Side-chain substitutions in a minibinder against Rhodococcus RsbW

The target is the serine/threonine-protein kinase RsbW from Rhodococcus.

Target sequence: MVLRCSSFRVIVTARAAKGAERAALGIHRSAERMAETGVNKVSARPQSTTELRVEAARDQLPIIRAVARTLAHRRGFLLTEIADITRAVDEVGAALIDAATLGSPLRCSFEVSGSAFLLTTAVTSHRGLPRYPGARWRSLEALTDRVLTTDLLGESSGEREVVVAFIKQRRGRR

Starting binder sequence: DDKEYLKEAKKENEAQLEEIAKEAKEVAEEADSDSENSERTNLIYIALFGLYNFIQRLLRRIERRLKRQ

All structures and outcomes described here come from computational prediction, and no affinity has been measured.

As far as predicted binding goes, the first variant, Y5R/Q16A, is detrimental. In the binder's first helix, Tyr5 lies against the target's Gly154–Ser157 loop and hydrogen-bonds to the backbone of Gly154 and Ser156. Arginine stays on the loop but bonds to the backbone of Glu155 instead, while alanine at position 16 gives up most of the glutamine's contact with target Leu152. The binder shifts, and its Arg61 loses a salt bridge to Glu155. Either substitution could be responsible, and neither is kept.

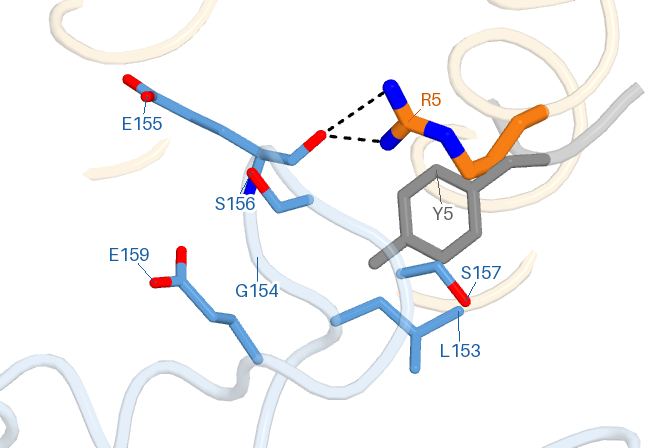
Y5R beside target residues Leu153 to Ser157, with the old side chain in gray, the new one in orange and the target's residues in blue. Only one of the repeated predictions is pictured each time, with dashes for its possible hydrogen bonds; some don't hold up in repeat predictions, and the text doesn't count them.

The E12Y variant is a predicted improvement on the starting design. Glu12, also in the first helix, rests on target Leu153. Tyrosine preserves that contact and adds a hydrogen bond to the backbone of target Ser6, with some movement of the binder. An aromatic ring is probably a better neighbor for leucine than a carboxylate is, and it carries the hydroxyl far enough to find a polar partner. This variant becomes the working design.

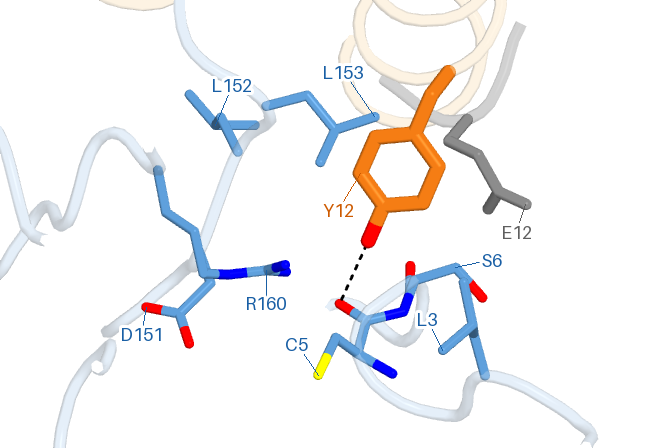
E12Y with target Cys5, Ser6, Leu152 and Leu153.

What L43F does to predicted binding, relative to the working design, is essentially nothing. Leu43, in the binder's second helix, sits against target Ala116, Ile167 and Gln169. Phenylalanine retains Ala116 and Gln169 and exchanges Ile167 for Ser115. The site appears to accommodate a larger hydrophobic group without rewarding it, and leucine stays.

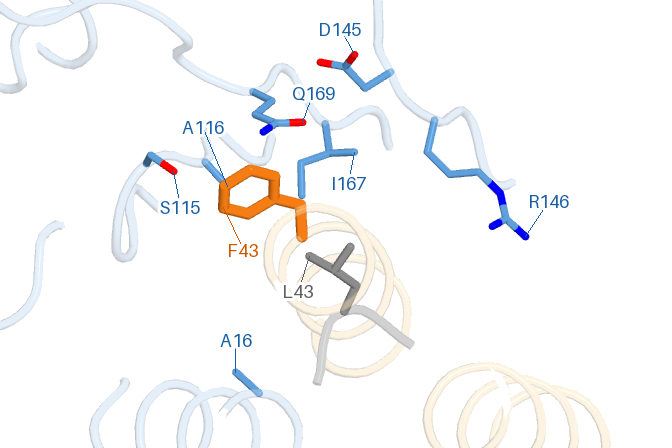
L43F with target Ser115, Ala116, Ile167 and Gln169.

For modelled binding, I44A/R61L is highly detrimental. In the working design, Ile44 leans on target Arg146, and Arg61, farther along the second helix, forms a salt bridge with target Glu155 while lying near the like charge of Arg107. The variant cannot be placed reliably on the target, so its contacts are unknown. Removing nonpolar bulk at one site and a charge pair at another may weaken two separate holds, but their effects cannot be told apart.

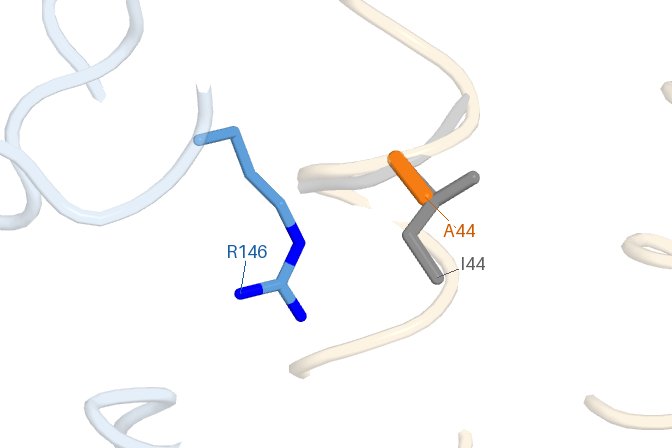
I44A near target Arg146, with the variant superimposed on the earlier design's pose.

The N13L variant represents a large predicted regression from the working design. Asn13, in the first helix, touches target Leu152 and hydrogen-bonds to the backbone of Leu153. With leucine in its place, no dependable model of the complex emerges. The two side chains are similar in size, so the likely cause is loss of the amide: although the neighboring target residues are hydrophobic, their backbone needs a polar partner.

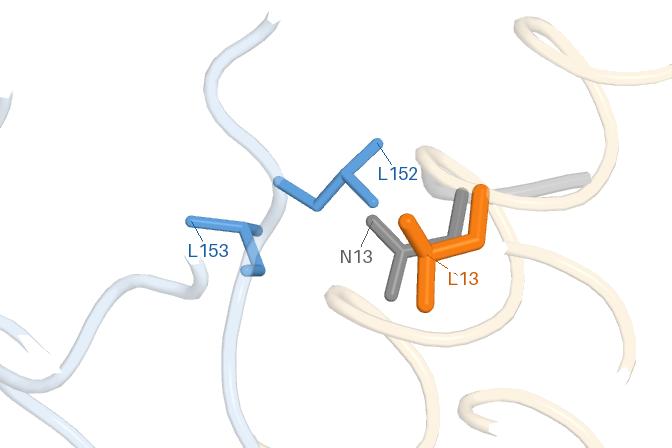
N13L near target Leu152 and Leu153, with the variant superimposed on the earlier design's pose.

The effect of L43Y is to reduce predicted binding. Tyrosine keeps the leucine's contact with target Ala116 but leaves Ile167 and Gln169, reaching instead to Ser113 and Gly114 and hydrogen-bonding to their backbone. Binder Tyr52 also parts from target Met34. Since phenylalanine is tolerated here, the hydroxyl seems to be the difficulty, perhaps drawing the ring away from its original site for bonds that do not repay the lost packing.

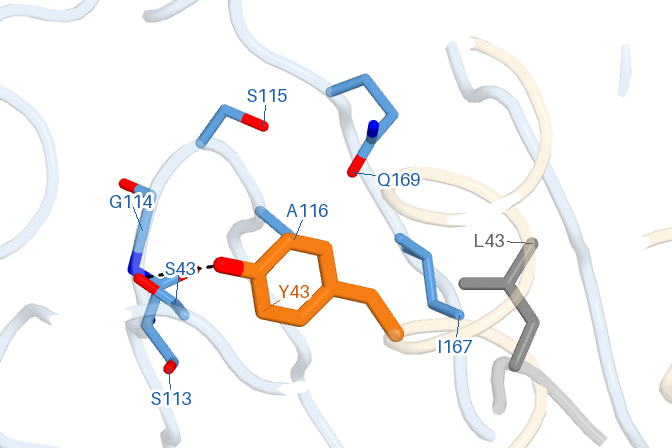
L43Y with target Ser113, Gly114, Ala116, Ile167 and Gln169.

In terms of computed binding, E39D/R61L is unfavorable. Glu39, early in the second helix, hydrogen-bonds to target Gln169, whereas the shorter aspartate meets Gly114 and the backbone of Ser115. Leu61 still touches target Glu155 but cannot form the arginine's salt bridge. As the binder resettles, its Leu43 trades Gln169 for Phe117 and Leu118, and its Ala47 leaves Ile167. The loss cannot be assigned to one substitution, and the working design still carries only E12Y.

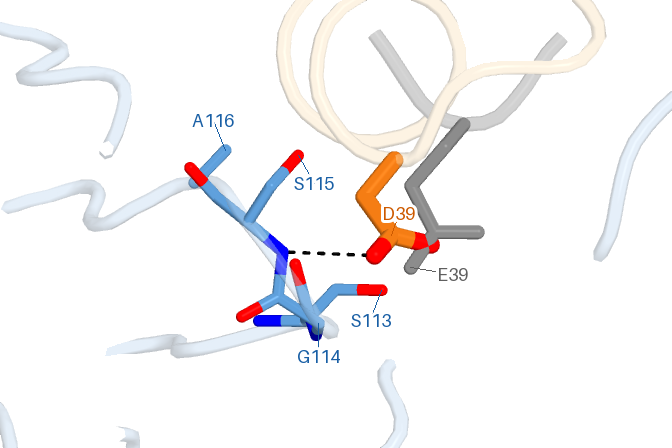
E39D with target Ser113 to Ala116, the old binder being superimposed on the new pose.

Compared with the working design, A21M/L51H is predicted to be a major step back. In the first helix, position 21 exchanges the alanine's contact with target Met34 for one between methionine and target Ala31. In the middle of the second helix, Leu51 touches target Val163; histidine additionally reaches Leu148, Thr149 and Thr150, hydrogen-bonding to Thr150 and the Leu148 backbone. These added contacts do not explain the decline. Burying a polar ring among largely nonpolar groups may be costly, or the longer methionine may disturb the fit.

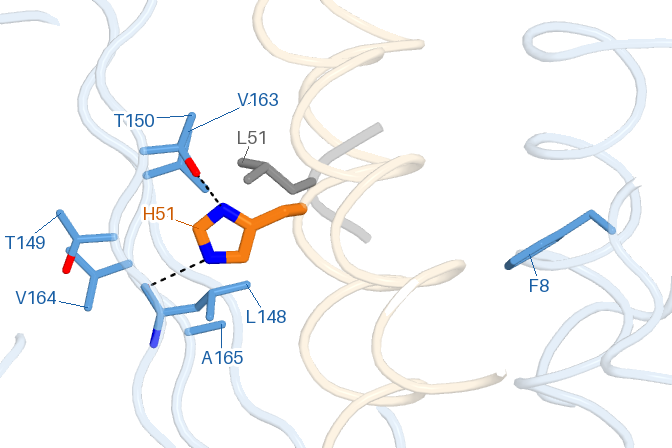
L51H with target Leu148, Thr149, Thr150 and Val163.

What the I44V/A47W variant does to modelled binding is reduce it. Valine at position 44 only grazes target Arg146, on which isoleucine rests. One helical turn away, Ala47 fits against target Leu148 and Ile167, and tryptophan spreads further to Leu118, Arg146, Val147, Ala165 and Phe166. The binder moves, and its Leu43 loses Ile167. The indole may be too large for a place where the helix runs close to the target's strands, although the shortening at position 44 could also contribute.

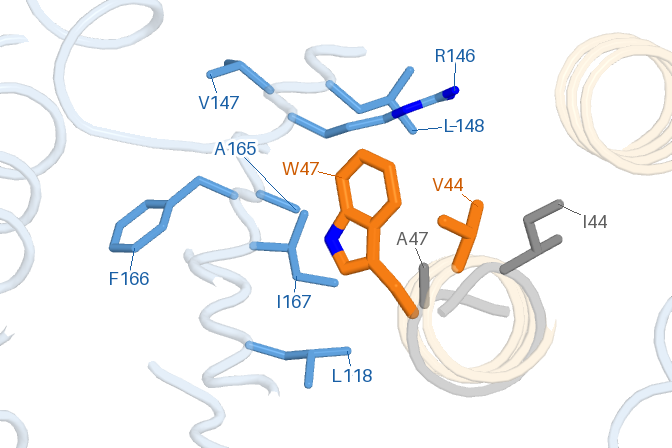
A47W and I44V with target Leu118, Arg146, Leu148, Ala165 and Ile167.

As far as predicted binding is concerned, E39D/L51F is strongly beneficial. Aspartate at position 39 loses the hydrogen bond to target Gln169 and hardly reaches that residue. Phenylalanine at position 51 extends the leucine's contact with target Val163 across Leu148, Thr149, Thr150 and Ala165. In the adjusted pose, binder Leu43, Ile46 and Phe54 pick up target Asp145, Ala116 and Ser109, respectively, though a few contacts elsewhere are lost. The ring covers much the same patch as histidine without burying polar atoms, which makes it the likelier source of the gain, but neither substitution is tested alone. Both join E12Y in the working design.

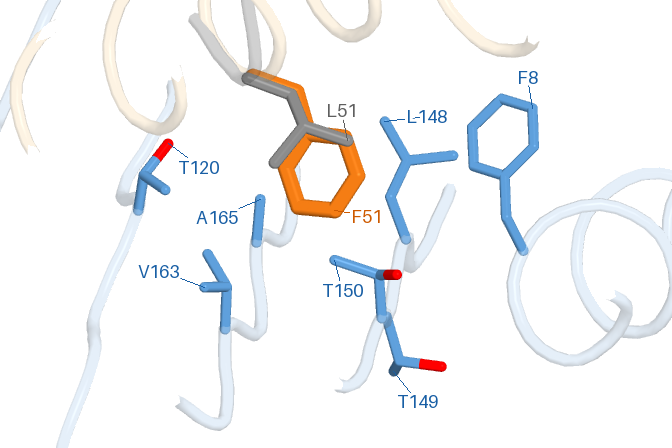
L51F with target Leu148, Thr149, Thr150, Val163 and Ala165.

The R40F/R61L variant is a computed regression from this working design. Arg40, in the second helix, only brushes target Asp145, while phenylalanine lies against Asp145, Arg146, Ile167 and Gln169. Arg61, which now sits against target Arg107, gives way to a leucine touching Glu155, and binder Phe54 loses target Thr121. The contacts offer no clear explanation, though both substitutions put hydrophobic groups beside acidic residues, where arginine may be better suited.

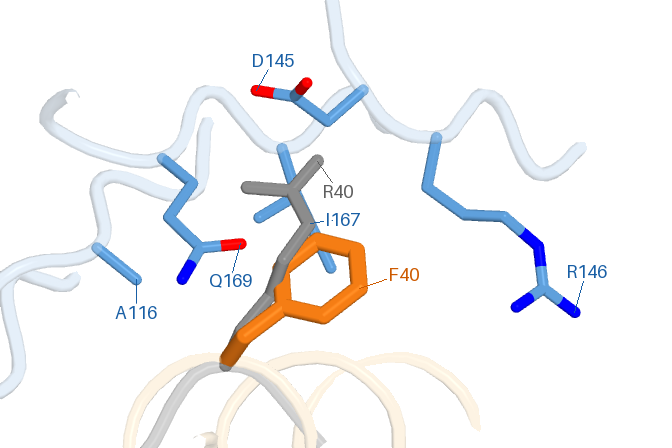
R40F with target Asp145, Arg146, Ile167 and Gln169, the old binder being superimposed on the new pose.

Relative to the working design, R61K/I62L does essentially nothing to predicted binding. Lysine at position 61 leaves target Arg107 and finds no consistent partner, and the change from isoleucine to leucine at position 62 moves that contact from target Glu161 to Glu155. This end of the second helix seems to tolerate substitutions that conserve charge and hydrophobicity. The pair is not carried forward.

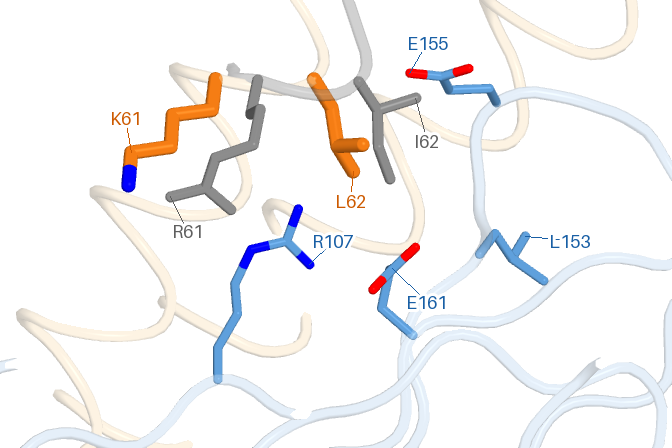
I62L and R61K with target Arg107, Glu155 and Glu161.

For computed binding, I55N/R61L is severely detrimental. Ile55, one turn beyond Phe51, lies between target Leu152 and Val163, and Arg61 is beside target Arg107. Once both are replaced, the prediction no longer settles on a credible pose. An amide is plausibly a poor match for two aliphatic side chains, but this variant alone cannot separate that cost from the effect of Leu61.

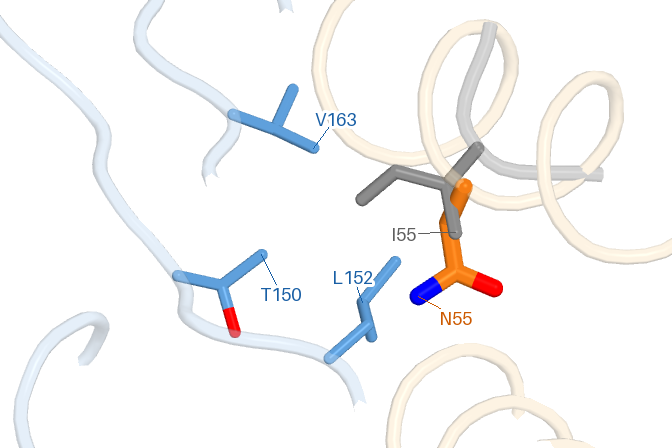
I55N near target Thr150, Leu152 and Val163, with the variant superimposed on the earlier design's pose.

Taken by itself, I55N is a predicted regression from the working design. The binder adopts a different pose, in which Asn55 touches target Leu152 but no longer Val163. This supports the inference that the position needs a hydrophobic side chain. The decline is smaller than with I55N/R61L, suggesting that Leu61 adds a penalty of its own, at least in that background.

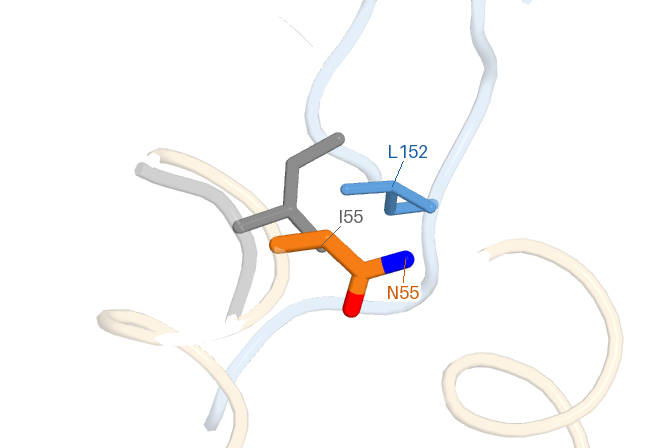
I55N with target Leu152, the old binder being superimposed on the new pose.

What L43A does to modelled binding is reduce it sharply. Leu43 in the working design contacts target Ala116, Asp145, Ile167 and Gln169, a group that alanine can scarcely reach. Binder Ile46 also loses Ala116 and Ile167, and new contacts farther along the helix evidently do not compensate. Together with the phenylalanine and tyrosine variants, this suggests that the site requires a substantial, wholly nonpolar side chain.

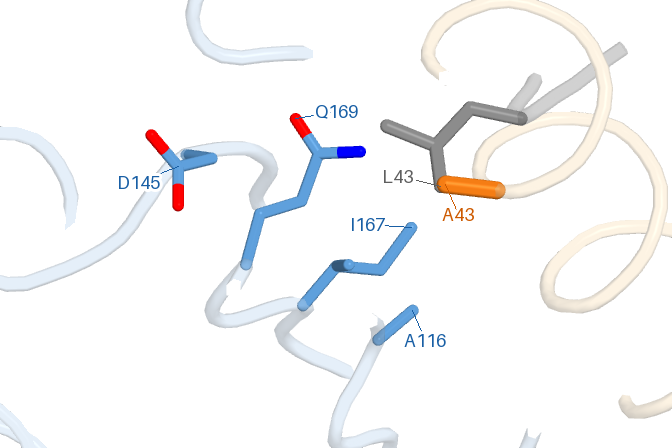
L43A with target Ala116, Asp145, Ile167 and Gln169.

Where predicted binding is concerned, N13Y is very detrimental. Asn13 lies against target Leu152 and Leu153 and maintains its hydrogen bond to the Leu153 backbone, whereas the tyrosine variant yields no trustworthy pose. Tyrosine can form hydrogen bonds, but its hydroxyl probably sits too far out to replace the amide. The similar result with leucine points to a need for both compact size and polarity.

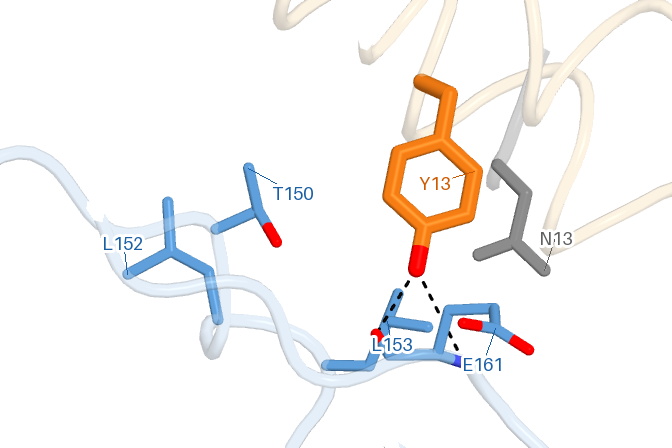
N13Y with target Thr150, Leu152, Leu153 and Glu161.

The best design overall is therefore E12Y/E39D/L51F, which has a confidently modelled interface and is predicted to bind far better than the starting design.

Final binder sequence: DDKEYLKEAKKYNEAQLEEIAKEAKEVAEEADSDSENSDRTNLIYIALFGFYNFIQRLLRRIERRLKRQ

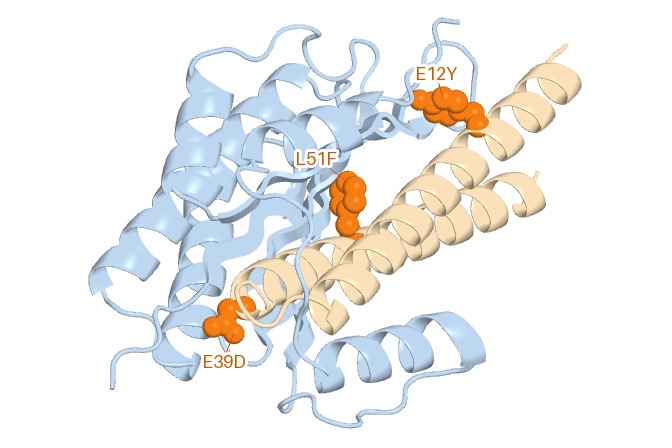
The final complex, with the target in pale blue, the binder in pale orange and the side chains that differ from the start as orange spheres.

The predictions favor a binder that lays a hydrophobic helical face across this target's strands. Position 43 is best served by leucine or phenylalanine near target Ala116 and Gln169, and position 55 by a nonpolar residue such as isoleucine against Leu152 and Val163. Phenylalanine at position 51, covering target Leu148, Thr150, Val163 and Ala165, is favored in combination with Asp39. Binder Ile46, Leu48 and Phe54 complete this face, although they are not varied. On the first helix, the predictions favor asparagine at position 13 to bond with the target's Leu153 backbone and tyrosine at position 12 to lie against that residue's side chain, with Tyr5 and Gln16 retained alongside.

The predictions argue against alanine or tyrosine at position 43, asparagine at 55, and leucine or tyrosine at 13. With less certainty, because these substitutions come in pairs, they also disfavor a smaller residue at 44, tryptophan at 47, histidine at 51 and hydrophobic replacements for the arginines at 40 and 61. Additional contacts appear to help only when they suit the local chemistry and preserve the packing around them.